# Design review: a nanobody against an Actinomycetes VOC family protein

The target is a VOC family protein from Actinomycetes, possibly one domain of it. The binder is a nanobody of 125 residues. Both chains are numbered sequentially as shown, not by an antibody scheme.

Target sequence: MMTVSVRYIVDDARVAAAFYRDHLGFRVRMEAGAGFAMLDRDDLRLLLNAPGAGGAGQGDGRRPPEPGGWNRIQLEVDDVAAARARLAEAGVELRSPVLHGNAGSQVLVADPSGNLVELFERATT

Starting nanobody: DVQLVESGGGLVQPGGSLRLSCAASGRTSSIILSGWFRQAPGKAREFVVAIFGDVFVFDAVSLEGRFTISRDNAKNTVYLQINSLRPEDTAVYYCASVTNEEVIRFDEPSSYDYWGQGTLVTVSS

Co-folded model of the target and the binder:
Amino acid sequence: MMTVSVRYIVDDARVAAAFYRDHLGFRVRMEAGAGFAMLDRDDLRLLLNAPGAGGAGQGDGRRPPEPGGWNRIQLEVDDVAAARARLAEAGVELRSPVLHGNAGSQVLVADPSGNLVELFERATT
Amino acid sequence: DVQLVESGGGLVQPGGSLRLSCAASGRTSSIILSGWFRQAPGKAREFVVAIFGDVFVFDAVSLEGRFTISRDNAKNTVYLQINSLRPEDTAVYYCASVTNEEVIRFDEPSSYDYWGQGTLVTVSS
Repeated sequence: MMTVSVRYIVDDARVAAAFYRDHLGFRVRMEAGAGFAMLDRDDLRLLLNAPGAGGAGQGDGRRPPEPGGWNRIQLEVDDVAAARARLAEAGVELRSPVLHGNAGSQVLVADPSGNLVELFERATT
Repeated sequence: DVQLVESGGGLVQPGGSLRLSCAASGRTSSIILSGWFRQAPGKAREFVVAIFGDVFVFDAVSLEGRFTISRDNAKNTVYLQINSLRPEDTAVYYCASVTNEEVIRFDEPSSYDYWGQGTLVTVSS
């Protein structure tokens, strides 16, 4: 069985792990202080890595890696509007309204370090 | 119930290399994480390296990448390759495993529920 992993650079792995566990349904599997956490949700493995932590926390030899950018994981949900409302009430930073397209509807939210997560509801067939 | 047996220790020259083996028996399919620790005379047991699955490696930064872990699943055996040996590497080396589903702190001995009896590595001065 093959597992796909995505690594997010985060400011503090403990804070970020709590965010993903509490709001996005991830389960924490491993952790090492503020430097690293490994979480899973379904068949996605999410690696949360602080700059400077371990080999993966090294930059290009001149600057450390940074969080942010537009690349994001996509999490499918049954009702993206309801998910958005729940996350807004919980104080999660929203980065878009509900956006509608042919394949479905999406919302962007931010984690505590400014990384994006996309919530996606498939169009009814 | 997992049993772990280390082998491959011995006397080596500074700058040399050594490969330790940790053979696992019993309920080996329950092992989630395999790791190596070491204990020098008069010191606390110290984390060296661990492997989750076949590919995720966690190592002690202070050891400067001189310690490499690998696994042979067909033999239920984990290896520790020790390179560029120094007198301060003299210690009893222990393999350990994690089989429980709790959040794993891979560098803490208390997270490991099975331990081998150890194998002595002596680096001549």

Every structure and every verdict below was computed; none of it was measured, and whether any of these designs really binds is unknown.

The site was mostly strand. Target Met30, Phe36, Met38 and Leu47 offered greasy surface, with Ala32 beside them, while target Arg29, Glu31 and Arg45 brought charge. In the starting model, binder Leu33 (CDR1) and Phe52 (CDR2) lay against target Met30, and Phe52 also reached Met38. Binder Phe56 covered target Met38, Arg45 and Leu47, and binder Phe58 sat on Met30 and Phe36. In CDR3, binder Val103 touched target Val28 and Glu31, Ile104 paired backbone to backbone with Arg29 and Glu31, Arg105 formed a salt bridge with Glu31, and Phe106 rested on Ala32 and Phe36.

Each variant was built on the parent, meaning the best design so far, and compared with it.

## 1. I32A + F106W

If I32A + F106W were tested, the variant should come out behind the parent, so the starting design stayed in place. Binder Ile32 had made only slight contact with target Arg29, whereas binder Phe106 had lain on target Ala32 and Phe36. Neither new side chain was placed reliably, so its contacts can't be read. Tryptophan's extra bulk may have fitted poorly at 106, but the pair doesn't separate that from the loss of Ile32.

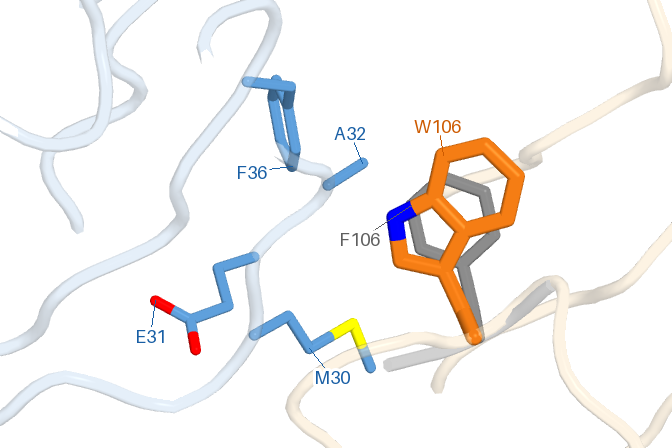
Close-up of F106W laid onto the parent's pose, with the old side chain gray, the new one orange, and target Met30, Glu31, Ala32 and Phe36 blue. Each close-up shows one of several predicted models, with close polar atoms joined by dashes; some don't hold up in repeat predictions, and the text doesn't count them.

## 2. L33Y + F52D

The interface with the target after L33Y + F52D was plausibly less stable, and the parent was kept. Binder Leu33 had rested on target Met30, and binder Phe52 on Met30 and Met38. The model gave no dependable position for either replacement. A likely reason is that F52D put a negative charge where an aromatic ring had covered two methionines, though L33Y may have contributed.

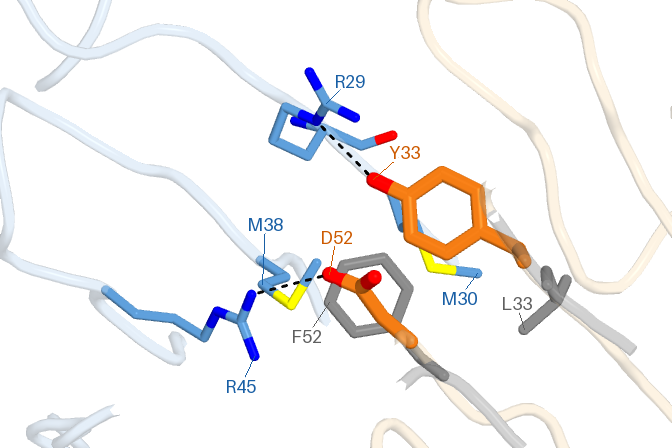
Close-up of L33Y + F52D beside target Arg29, Met30, Met38 and Arg45.

## 3. L33W

One would expect the L33W variant, compared with the parent, to bind the target more weakly; the parent was unchanged. This single swap tested binder position 33 alone. Leu33 had sat against target Met30, and the placement of Trp33 was too uncertain to say what it touched. Both residues are hydrophobic, so size is the plainer suspect: tryptophan may simply have been too large for the space leucine filled.

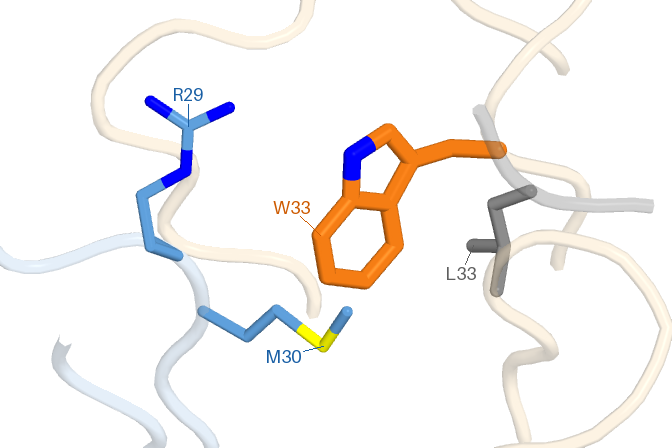
Close-up of L33W beside target Arg29 and Met30.

## 4. F52Y + F106I

Quick pass on F52Y + F106I: predicted to be binding-neutral, so neither swap was carried forward. Tyr52 kept the contacts of Phe52 with target Met30 and Met38. At 106, the binder's phenylalanine had covered target Ala32 and Phe36; isoleucine moved to Met30 and gained a backbone-to-backbone hydrogen bond with Glu31. The backbone of binder Glu101 also bonded to target Arg29, while binder Arg105 lost its packing against Glu31. These gains and losses may have roughly cancelled.

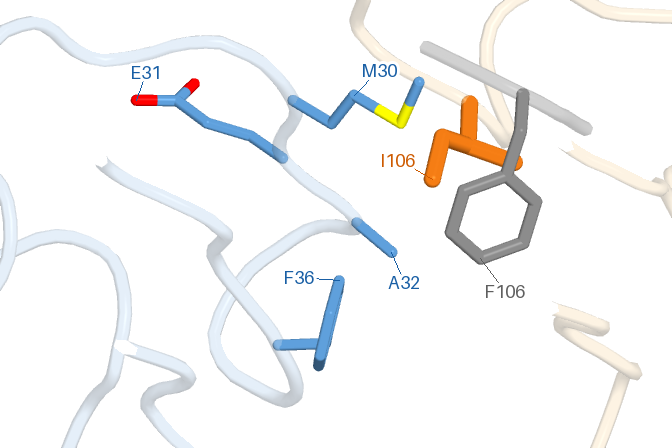
Close-up of F106I beside target Met30, Glu31, Ala32 and Phe36.

## 5. F56H + R105H

With F56H + R105H, the overall complex was predicted to be more loosely bound, and the parent stayed. Binder Phe56 had covered target Met38, Arg45 and Leu47, and binder Arg105 had both packed on target Glu31 and formed a salt bridge with it. Neither histidine had a trustworthy placement. Histidine is often uncharged, so it may have been a poorer partner for Glu31 than arginine, but losing the phenylalanine could matter as much.

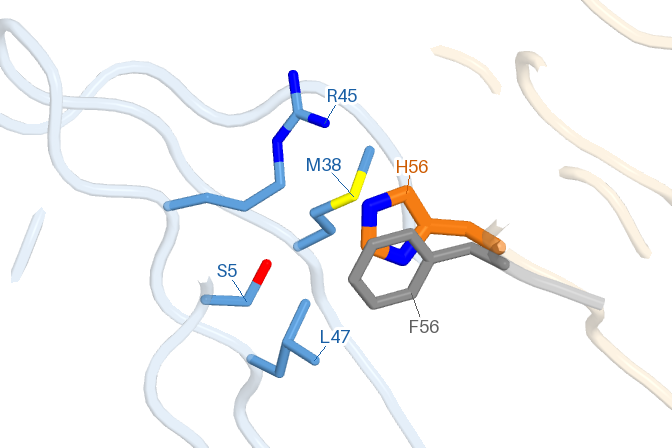
Close-up of F56H beside target Ser5, Met38, Arg45 and Leu47.

## 6. V57T

If V57T were tested, it should come out level with the parent, which was retained. Binder Val57 sits in CDR2 between Phe56 and Phe58, yet it had no lasting contact with the target, and neither did Thr57. The two side chains are similar in size, and the added hydroxyl had no target residue to meet. That probably explains why so little changed.

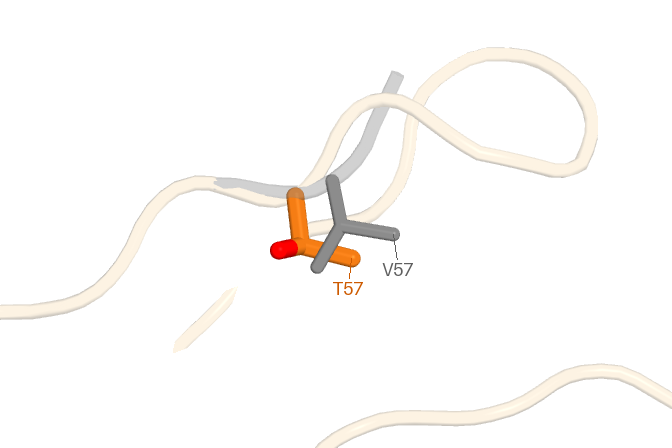
Close-up of V57T, with no target residue close enough to be drawn.

## 7. I104E

The interface with the target after I104E was plausibly much less stable, a large predicted drop, and the parent was kept. Binder Ile104 had packed on target Met30 while its backbone paired with the backbones of Arg29 and Glu31. The model could not place Glu104 with confidence, so the fate of those bonds is unknown. Glutamate is charged, and it likely suited the greasy surface of Met30 far less than isoleucine did.

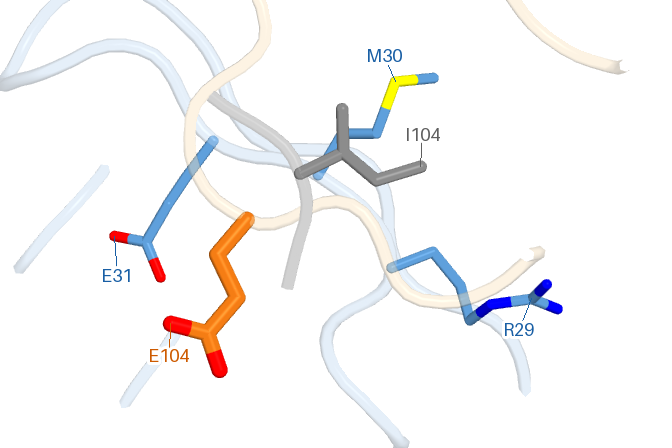
Close-up of I104E beside target Arg29, Met30 and Glu31.

## 8. I104T

One would expect the I104T variant, compared with the parent, to bind the target more weakly, and the parent stood. The starting point was the same: binder Ile104 on target Met30, with backbone pairing to Arg29 and Glu31. Thr104 had no clear placement either. Threonine carries no charge but is smaller and more polar than isoleucine, so weaker hydrophobic cover over Met30 is a reasonable inference.

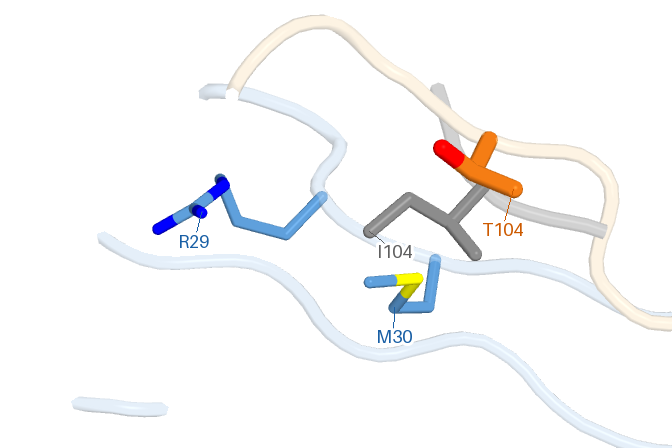
Close-up of I104T beside target Arg29 and Met30.

## 9. I104R + F106Y

Quick pass on I104R + F106Y: predicted to hurt binding, so the parent did not change. Binder Ile104 had packed on target Met30 and paired with the Arg29 and Glu31 backbones; binder Phe106 had covered target Ala32 and Phe36. The new contacts could not be read for either residue. Arginine, like the other polar replacements at 104, probably gave up hydrophobic cover over Met30. What F106Y added or cost can't be told from this pair.

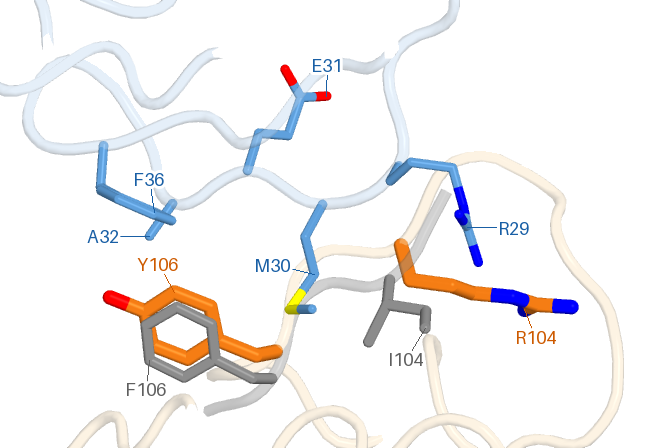
Close-up of I104R + F106Y beside target Arg29, Met30, Glu31, Ala32 and Phe36.

## 10. I32R + L33N

With I32R + L33N, the overall complex was predicted to be more loosely bound, and the parent remained. Binder Ile32 had only grazed target Arg29, while its neighbor Leu33 had rested on target Met30. Both new side chains were left without a settled position. Asparagine is polar and probably a weaker match for Met30 than leucine, although an added arginine near target Arg29 could also have been unfavorable.

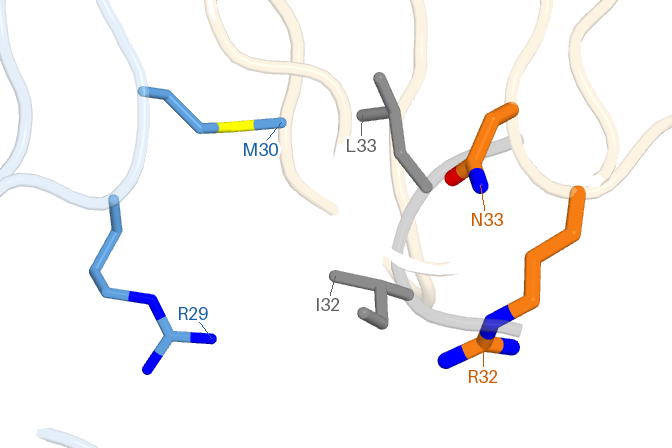
Close-up of I32R + L33N beside target Arg29 and Met30.

## 11. F58Y + F106I

If F58Y + F106I were tested, the variant should come out ahead of the parent; both swaps were carried forward in a new parent. Binder Tyr58 kept target Phe36 but exchanged Met30 for Ala32. Ile106 exchanged Ala32 for Met30, kept Phe36, and gained a backbone-to-backbone hydrogen bond with Glu31. Nearby, binder Phe56 gave up target Arg45 for Phe36, the Asp59 side chain bonded to the backbone of target Gly55, and Val61 met target Ala53. This wider set of contacts may account for the gain, but the credit belongs to the pair.

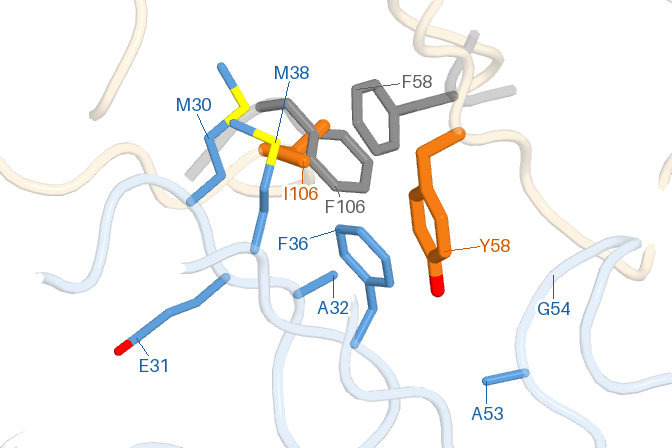
Close-up of F58Y + F106I beside target Met30, Glu31, Ala32, Phe36, Met38, Ala53 and Gly54.

## 12. V55G + N100S

The interface with the target after V55G + N100S was plausibly more stable, and both swaps joined the parent. Neither position had a steady target contact before or after, so any benefit was indirect. Binder Asp54 now formed a salt bridge with target Arg45, Phe56 packed on Met38, and Tyr58 on Met30. In exchange, the Asp59 bond to Gly55 disappeared, as did the packing of binder Ile106 on Phe36 and Asp107 on Ala32. The new pairing of opposite charges may have helped, but neither swap can claim it alone.

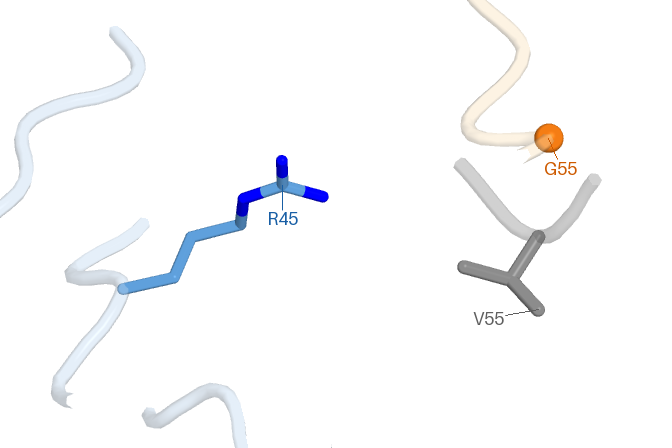
Close-up of V55G beside target Arg45.

## 13. F52W

One would expect the F52W variant, compared with the parent, to bind the target more weakly, so Phe52 was retained. The binder's phenylalanine had packed on target Met30 and Met38. Trp52 kept both and added Arg29, so the contact list doesn't explain the loss. The larger ring system may have fitted less comfortably, a cost that a list of neighbors would not show.

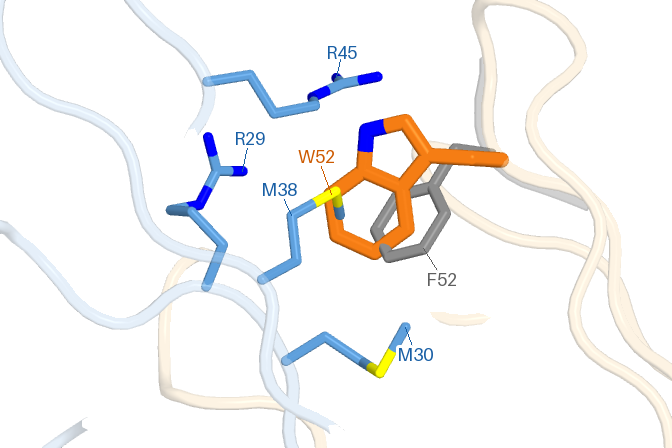
Close-up of F52W beside target Arg29, Met30, Met38 and Arg45.

## 14. Y58F

Quick pass on Y58F: predicted to be binding-neutral, and the parent kept Tyr58. This swap restored the starting residue within the improved background. Both rings packed on target Met30, Ala32 and Phe36. The tyrosine hydroxyl therefore seemed to add little here, which suggests that the aromatic ring did most of the work at this position.

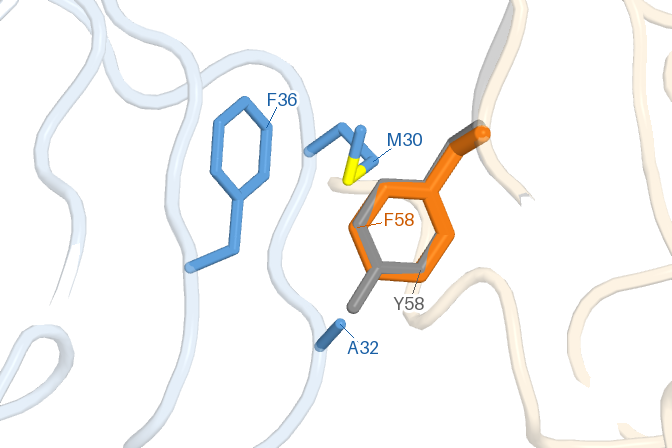
Close-up of Y58F beside target Met30, Ala32 and Phe36.

## 15. F56P

With F56P, the overall complex was predicted to be more loosely bound, and the parent was unchanged. Binder Phe56 had covered target Phe36, Met38 and Leu47; Pro56 kept only Met38 and added Arg45. Elsewhere, binder Leu33 met target Met30, Asp59 regained its side-chain bond to the Gly55 backbone, and Ile106 returned to Phe36, while Tyr58 lost Met30. Those gains evidently did not make up the difference. Proline is smaller and has no aromatic ring, so it probably covered this greasy patch less well.

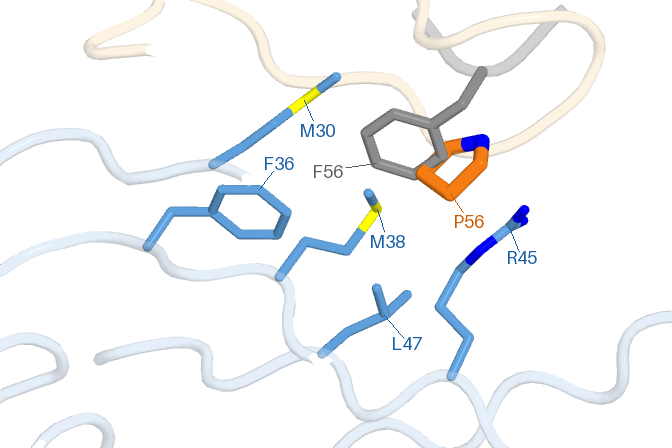
Close-up of F56P beside target Met30, Phe36, Met38, Arg45 and Leu47.

## 16. D107Y

If D107Y were tested, it should come out ahead of the parent, and it was carried forward. Binder Asp107, late in CDR3, had made only marginal contact with target Ala32. Tyr107 packed on that alanine properly. A large aromatic side chain could cover more of the small hydrophobic residue than a short, charged one, which is the likeliest reason for the predicted gain.

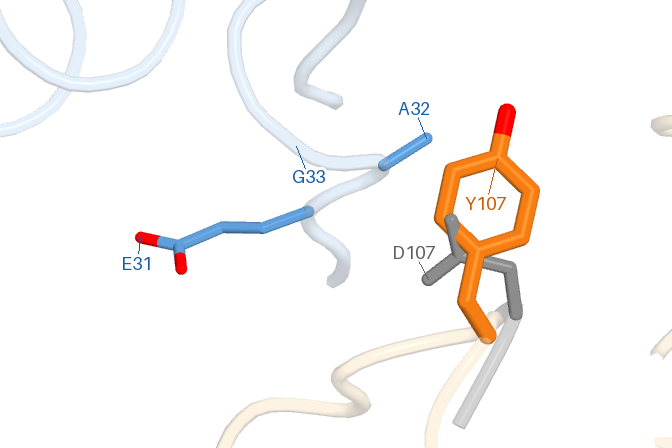
Close-up of D107Y beside target Glu31, Ala32 and Gly33.

## 17. V103W

The interface with the target after V103W was plausibly much less stable, a large predicted loss, so Val103 stayed. The binder's valine had packed on target Val28 and Glu31. Trp103 held both and also reached Ala17 and Arg21, so the contacts alone would have suggested the opposite. Tryptophan's bulk may have imposed a cost here that the extra neighbors did not repay.

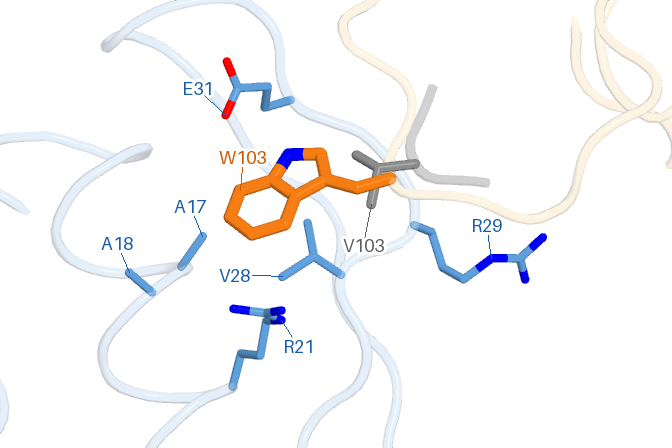
Close-up of V103W beside target Ala17, Ala18, Arg21, Val28, Arg29 and Glu31.

## 18. I32N + F56P

One would expect the I32N + F56P variant, compared with the parent, to bind the target much more weakly, and neither swap was adopted. Binder Ile32 had only brushed target Arg29, and Asn32 held no steady contact. Pro56 again lost target Phe36 and Leu47, kept Met38 and added Arg45, while binder Val61 gained Ala53 and Gly54. Poorer hydrophobic cover by proline fits both trials of F56P. The share due to I32N is unclear, since the earlier trial used a different parent.

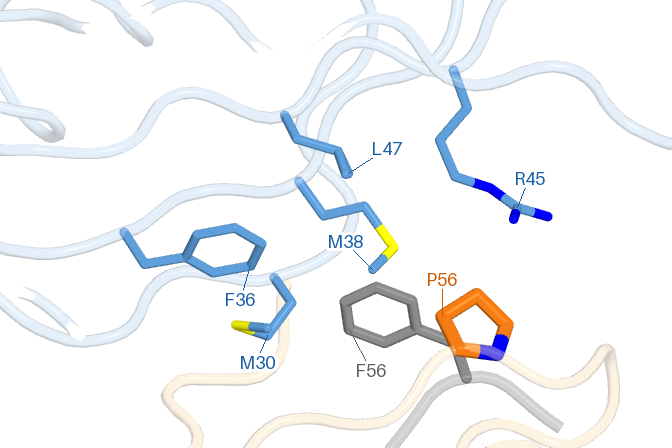
Close-up of F56P beside target Met30, Phe36, Met38, Arg45 and Leu47.

## The design that came out best

The best design was the D107Y variant, which combined V55G, F58Y, N100S, F106I and D107Y. It was predicted to bind far more tightly than the starting nanobody, with a confidently modeled interface.

Final nanobody: DVQLVESGGGLVQPGGSLRLSCAASGRTSSIILSGWFRQAPGKAREFVVAIFGDGFVYDAVSLEGRFTISRDNAKNTVYLQINSLRPEDTAVYYCASVTSEEVIRIYEPSSYDYWGQGTLVTVSS

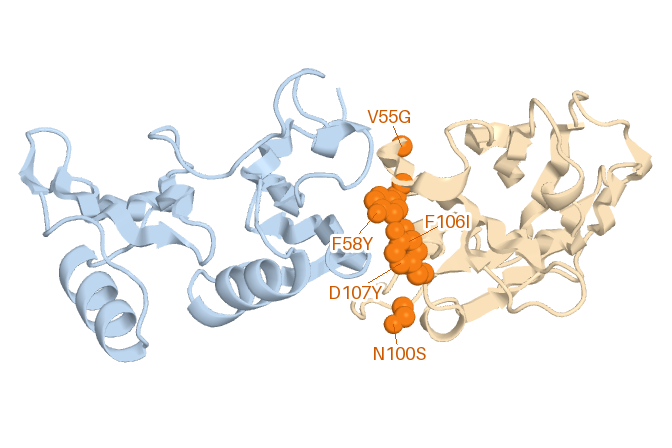
The whole final complex, with the target pale blue, the binder pale orange, and the side chains that differ from the start shown as orange spheres.

## What this target wants from a binder

The predictions favor a hydrophobic CDR2 face over target Met30, Phe36, Met38 and Leu47. Binder position 56 wants phenylalanine: proline lost ground both times, and histidine did so in a pair. Position 52 suits phenylalanine, and tyrosine was tolerated in a neutral pair; avoid tryptophan and probably aspartate. Position 58 needs an aromatic ring, with tyrosine and phenylalanine nearly interchangeable. Asp54 is worth keeping for its modeled salt bridge to target Arg45.

In CDR3, keep isoleucine at 104, where glutamate and threonine each fell behind and arginine did so in a pair. Keep valine at 103, because tryptophan's extra contacts came with a large predicted loss. Arginine at 105 answers target Glu31, though its replacement was tried only alongside another swap. Isoleucine at 106 belongs to the best design, but it was never tested alone and was merely neutral in one pair. Tyrosine at 107 has clearer support, as a single swap that covered target Ala32.

In CDR1, leucine at 33 is the safer choice: tryptophan fell behind alone, and tyrosine and asparagine did so in pairs. Position 32 was never isolated, so its preference remains open. The broader caution is to avoid charge against the methionines, and not to assume that a bigger side chain with more neighbors will give a stronger predicted interface.